# Mutating a minibinder against a bacterial DICT domain-containing protein

The site on this bacterial DICT domain-containing protein posed a mixed chemical problem. It brought both ends of the chain together with two helical stretches, so a binder had to accommodate aromatic rings, very small residues, charged side chains and loop backbone on one surface. All structures and outcomes described here were computed predictions, untested by experiment.

Target sequence: MKNFSIFEYALEFSMNKDVENLGEIASVARQDFERHESFVCHTTTASVEYACLMIENALLLRTNRGGRVFAGFEKFSQLQPIIDRYLRIADVSESVYLFGQDDWQPPRHPNIRLINLKSDFKLSREWFVITQSSSLSCAFLAFDEAGKDSTMPEQIRYWAWKTNNPAAVGGLVNAVEGVIDWTLAA

Starting binder, 64 residues: NNLDAFDDLPAEFIKKLLSGKLTDEEKFEEVKKALPGQSEKAIRAFLKFMSTHGSSFLKIFEKN

Predicted complex (target, then binder):
Amino acid sequence: MKNFSIFEYALEFSMNKDVENLGEIASVARQDFERHESFVCHTTTASVEYACLMIENALLLRTNRGGRVFAGFEKFSQLQPIIDRYLRIADVSESVYLFGQDDWQPPRHPNIRLINLKSDFKLSREWFVITQSSSLSCAFLAFDEAGKDSTMPEQIRYWAWKTNNPAAVGGLVNAVEGVIDWTLAA
Amino acid sequence: NNLDAFDDLPAEFIKKLLSGKLTDEEKFEEVKKALPGQSEKAIRAFLKFMSTHGSSFLKIFEKN
């Protein structure tokens, strides 16, 4: 499991599907989400945070009854500034799985389950929000490239991938369910 | 509560387990030979994981 990457897993879908390459962009906008079912880009930290917020707000604005949410962070302490939002998402969702290194414990919620990641897991360096319900199928993934290869002044450090394709989202859900089962086995 | 002890198994060994050529008991004995320090409970949990997810996760072992 230490060698599993959700971002690499998602790139296999992009080889077989219409995925728009937006190139290096300083900002992912709402229009990019609306115009493209699937896209890949290189972008900034602020842009990754905004993309995650758009999905999180969509969950809050819709009935996510029967909906499942899978969200990955490097460390659970990164949830601290946004935890009230995730508690509200959990109120309207069937289940919320939070993945991260166990450096901080969020408040308990009956619909939230914490999935502890080891620091040597590739997945612990990847950010994601994946949701699957009758009204919304969406995934946004980001991989930290450590900023080494960016030619832009805005510290382009993330490869980002987005899809609303239900089959692709279903494949990502199956993959993170495998991570859950591995982590919680026996 | 995890399967991390099995992370370093060789890719060819995993392909053998997924081949369909082994019975459940033969799979258990092969894993026990490969990792003799692992409990029966741990080996059976790993084999259950492989029966459910194994084909989807073969790539995590291909770097071994």

At the start, binder helix 1 lay against target W182 and both chain ends, while helices 4 and 5 covered the surface around target F4 and G178. Each round mutated the best design so far, called the template, which stayed unchanged unless a variant improved on it.

## Round 1: A45V

Under A45V, the predicted interface became much weaker. Binder A45, in helix 4, had grazed target A186, and valine only grazed target A185. Meanwhile, binder L3 and D4 lost their hydrogen bonds to target W182, and binder N2 left target T183. In this pose, the added bulk apparently disturbed existing contacts without making good new ones.

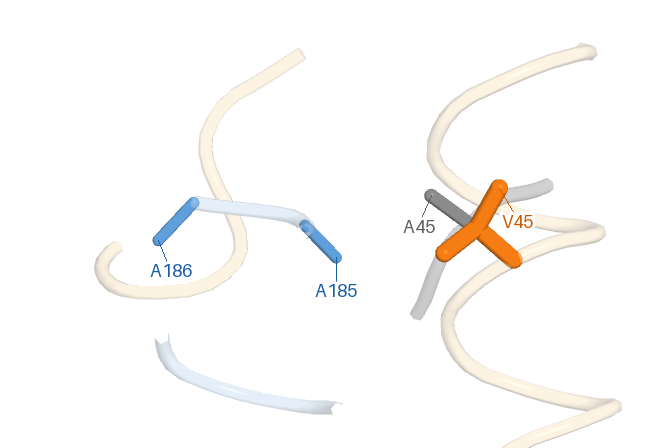
A45V beside target A185 and A186, with the old side chain gray, the new one orange and target residues blue. Each close-up shows one of several predicted models, with close polar atoms joined by dashes; the description keeps to bonds found in a majority of the models.

## Round 2: F57A

For the F57A variant, predicted binding deteriorated sharply. The binder's helix 5 phenylalanine had rested against target M1, F4, A175 and G178, bridging the two ends of the chain. Without the ring, the binder could not be placed reliably, suggesting that this bridge anchored the starting pose.

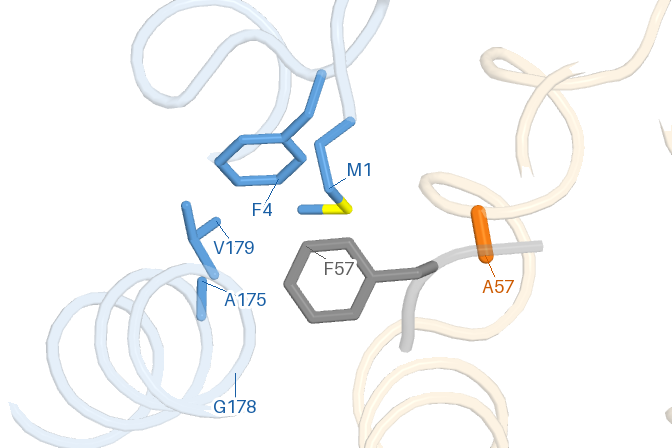
F57A with target M1, F4, A175, G178 and V179.

## Round 3: A45V/H53L

The A45V/H53L variant looked like a better binder than the template in the prediction, and replaced it. Binder H53, in helix 4, had contacted target G178 and hydrogen-bonded to target D181. The pose shifted, and leucine settled on a hydrophobic patch formed by target F4, Y9 and A175. Binder V45 now fitted against target D181, W182 and A185.

The contacts lost elsewhere in round 1 disappeared again, but binder L3 reached target A186, binder F6 met target W182, and binder K48 formed a salt bridge with target D181. Valine had been harmful alone, so H53L probably allowed a pose that could use it.

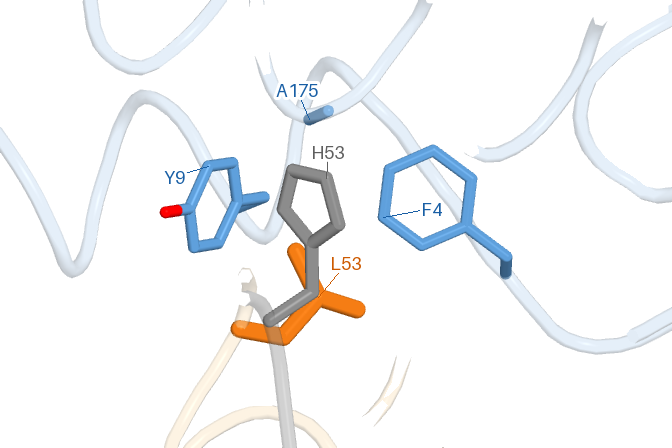
H53L with target F4, Y9 and A175, the old binder laid onto the new pose.

## Round 4: A42L/F46I

Under A42L/F46I, the modelled interface became weaker. In binder helix 4, A42 had only brushed target W182, whereas leucine pressed against W182, A185 and A186. Isoleucine at binder position 46 kept target W182 but lost the ring's contact with M1. Binder F49 also moved from target M1 toward V179 and W182, and binder K48 lost its salt bridge. Uncovering the methionine may have outweighed the new packing, although neither mutation was tested alone.

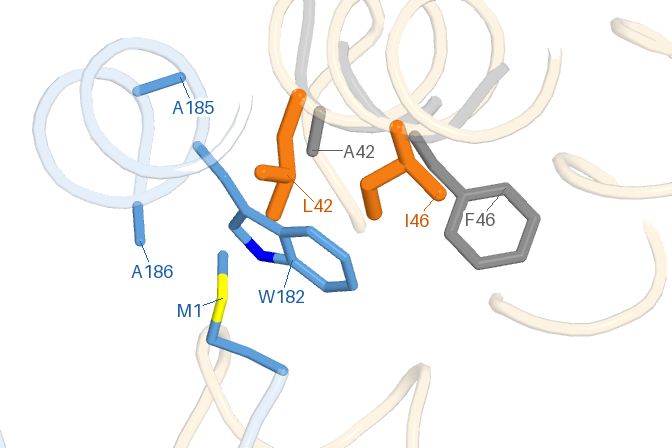
A42L/F46I with target M1, W182, A185 and A186.

## Round 5: L3K

For the L3K variant, predicted binding improved, and the mutation was carried forward. Binder L3, in helix 1, had made nonpolar contacts with target W182, A185 and A186. Lysine still lay against W182 and added hydrogen bonds to the target backbone at W182 and A185. Its hydrocarbon stem and amine tip plausibly suited a helix end, where carbonyls lack partners. Binder D7 also gained packing with target M1, and binder S39 a hydrogen bond to the backbone of target A186.

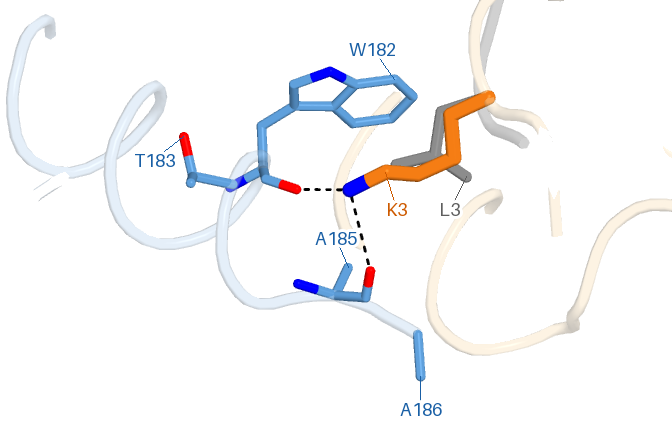
L3K with target W182, T183, A185 and A186.

## Round 6: K3I/V45A

The K3I/V45A variant was predicted to be a far worse binder than the template. Isoleucine touched target W182 and A186, but its side chain could not replace lysine's hydrogen bonds. Alanine scarcely reached target D181, W182 and A185, where valine had fitted closely. Binder F46 and F57 also lost target M1. Either mutation could have contributed.

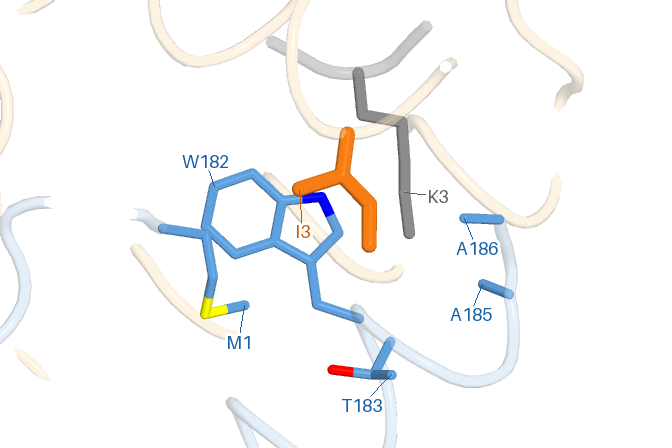
K3I with target M1, W182, T183, A185 and A186.

## Round 7: D7A/F46I

Under D7A/F46I, the computed interface became much weaker, and no dependable pose emerged. Binder D7, in helix 1, had hydrogen-bonded to the backbone of target M1 and K2, while binder F46 had spanned target M1 and W182. Changing both probably loosened the hold on the target's N-terminus.

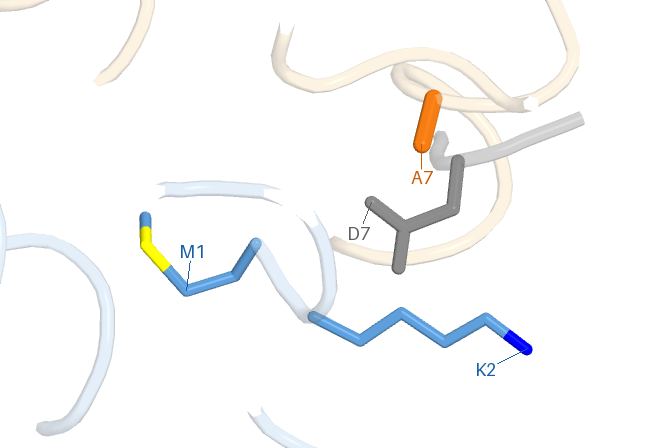
D7A with target M1 and K2.

## Round 8: K3I/I60V

For the K3I/I60V variant, predicted binding deteriorated greatly. In binder helix 5, valine preserved I60's contacts with target M1, N3 and F4, including the hydrogen bond from its backbone to N3. Binder positions 3 and 39, however, lost their hydrogen bonds to the target's C-terminal backbone. This pointed toward K3I, without excluding a cost from the shorter valine.

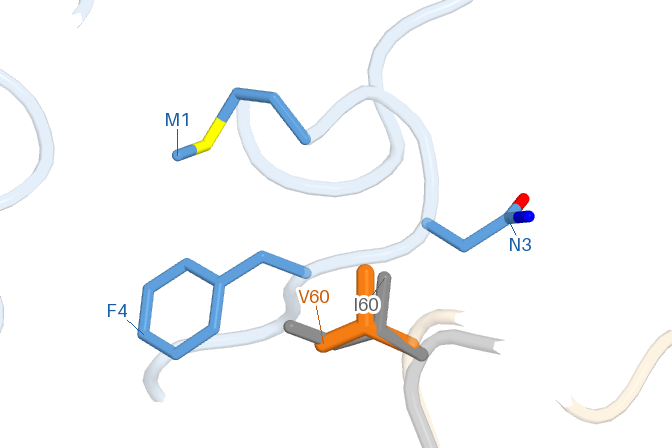
I60V with target M1, N3 and F4.

## Round 9: A11K/A42V

As modelled, A11K/A42V looked like a better binder and became the template. Binder position 11, in helix 2, made no stable target contact with either side chain. At binder position 42, valine turned glancing contacts with target W182, A185 and A186 into close packing. Binder K3 gained a hydrogen bond to the backbone of target T183, while binder S39 lost its bond to target A186. A42V was the likelier contributor, but it was not isolated.

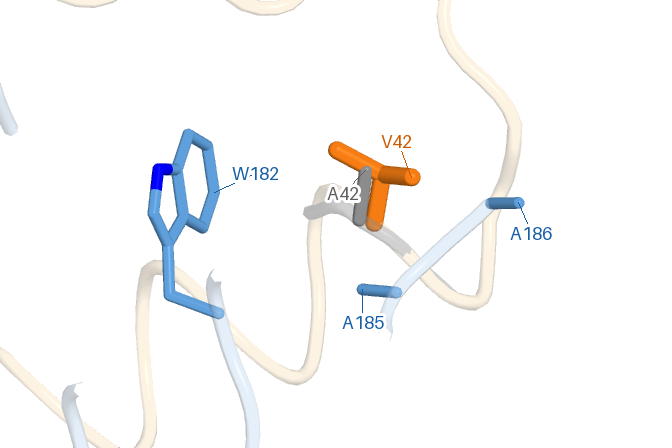
A42V with target W182, A185 and A186.

## Round 10: V45F/T52S

Under V45F/T52S, the predicted interface weakened severely. Phenylalanine kept target D181 and A185 but lost valine's contact with W182, and binder V42 came away from target A185. Further along binder helix 4, T52 had rested on target N174, whereas serine only skimmed target Y9 and N174. The ring may have been too large, the serine too small, or both.

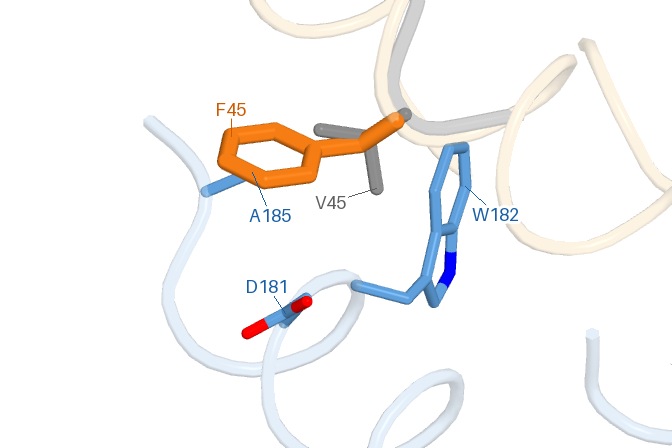
V45F with target D181, W182 and A185.

## Round 11: S56A

For the S56A variant, predicted binding persisted essentially unchanged, and the template kept serine. In binder helix 5, alanine retained the contact with target Y9 but gave up the hydrogen bond to target E12. That bond apparently added little, perhaps because water could replace it.

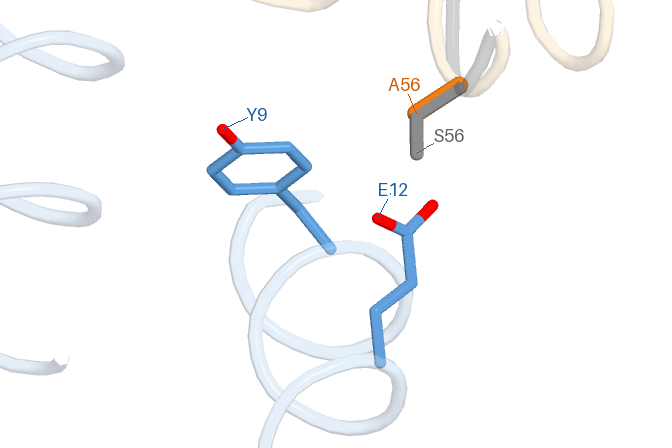
S56A with target Y9 and E12.

## Round 12: D4F

The D4F variant looked like a worse binder than the template in the calculation. Binder D4, in helix 1, had formed a salt bridge with target K118, whereas phenylalanine found no lasting partner. Binder V42 also lost target A185 and A186. Charge seemed more useful here than hydrophobic surface.

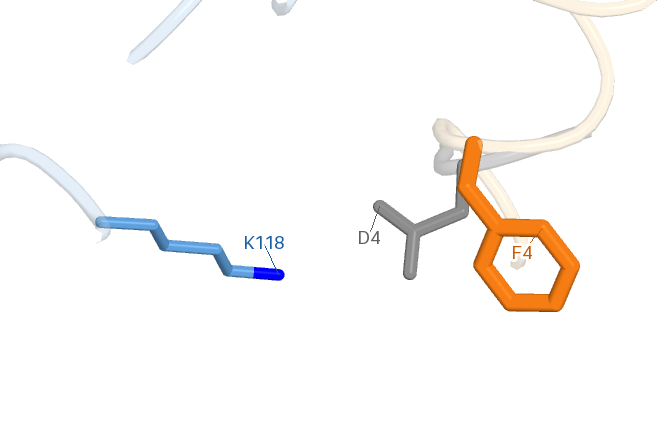
D4F with target K118.

## Round 13: K3I/E40K

Under K3I/E40K, the modelled interface became weaker. Isoleucine lay against target W182 and A186, without lysine's hydrogen bonds to the backbone of W182, T183 and A185. Binder V42 also lost target A186. Position 40, in binder helix 4, had no persistent target contact before or after, making K3I the more plausible cause.

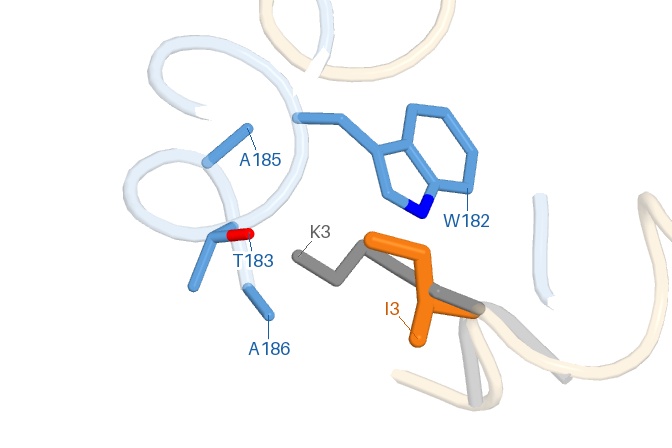
K3I with target W182, T183, A185 and A186.

## Round 14: D4E/K41V

For the D4E/K41V variant, expected binding stayed about the same, and neither mutation was kept. Glutamate preserved the salt bridge to target K118, suggesting that either acid could serve. In binder helix 4, valine grazed target A186 just as K41 had. Binder D7 lost its packing against target M1 with no evident net cost.

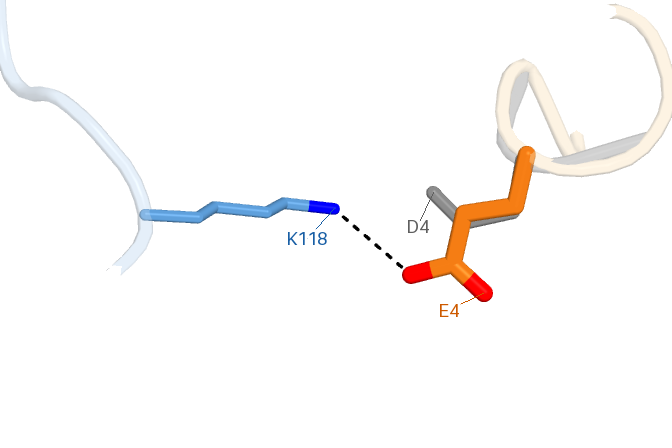
D4E with target K118.

## Round 15: F6I/F49M

The F6I/F49M variant was predicted to bind worse than the template. Isoleucine in binder helix 1 still met target W182, and methionine in helix 4 still covered target M1, F4, A175 and G178, so these contacts did not explain the decline. Indirect changes may have mattered: binder F46 lost target M1 and binder L53 lost target A175, although binder S39 regained its hydrogen bond to target A186.

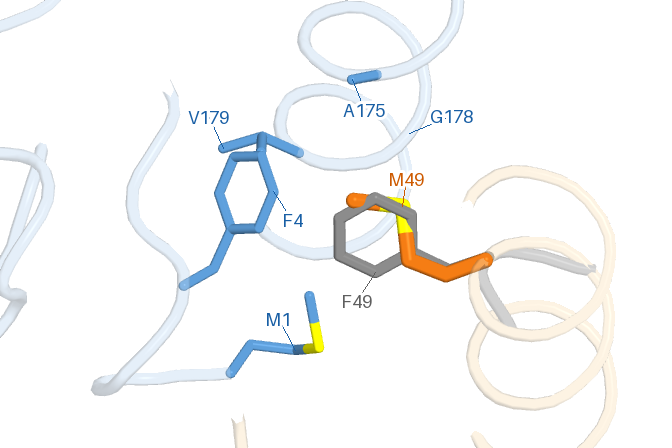
F49M with target M1, F4, A175, G178 and V179.

## The final design: L3K/A11K/A42V/A45V/H53L

The best design was the template from round 9, predicted to bind far better than the starting binder.

Final sequence: NNKDAFDDLPKEFIKKLLSGKLTDEEKFEEVKKALPGQSEKVIRVFLKFMSTLGSSFLKIFEKN

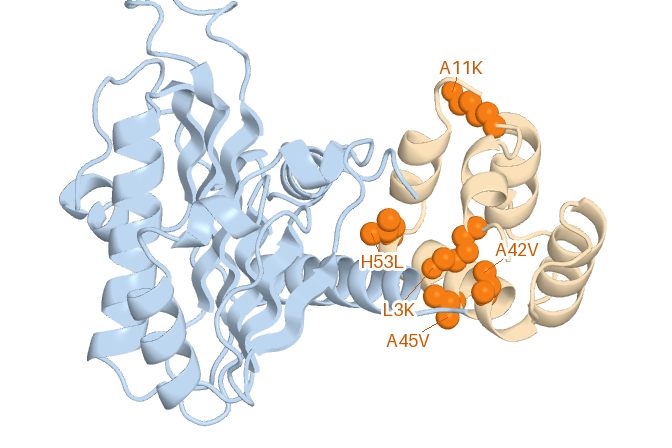
The final complex, with the target pale blue, the binder pale orange and side chains that differ from the start as orange spheres.

## What this target wanted from a binder

The predictions favored a hydrophobic face with carefully sized side chains. Valines at binder positions 42 and 45 fitted around target W182 and A185, with V45 tolerated only alongside L53, which covered target F4, Y9 and A175. Binder F6 and F46 met target W182, while binder F46, F49, F57, I60 and F61 surrounded target M1.

Around that face, the predictions favored polar groups at both target termini: lysine at binder position 3 for the C-terminal backbone, and aspartate at position 7 for the N-terminal backbone. An acid at binder position 4 paired with target K118, whereas the hydroxyl of binder S56 appeared dispensable.

They disfavored removing the ring of binder F57 or replacing binder D4 with phenylalanine. Variants with isoleucine at binder position 3, alanine at 7, alanine or phenylalanine in place of V45, or nonaromatic residues at 6, 46 or 49 also fared worse, although each of those changes came paired with another mutation.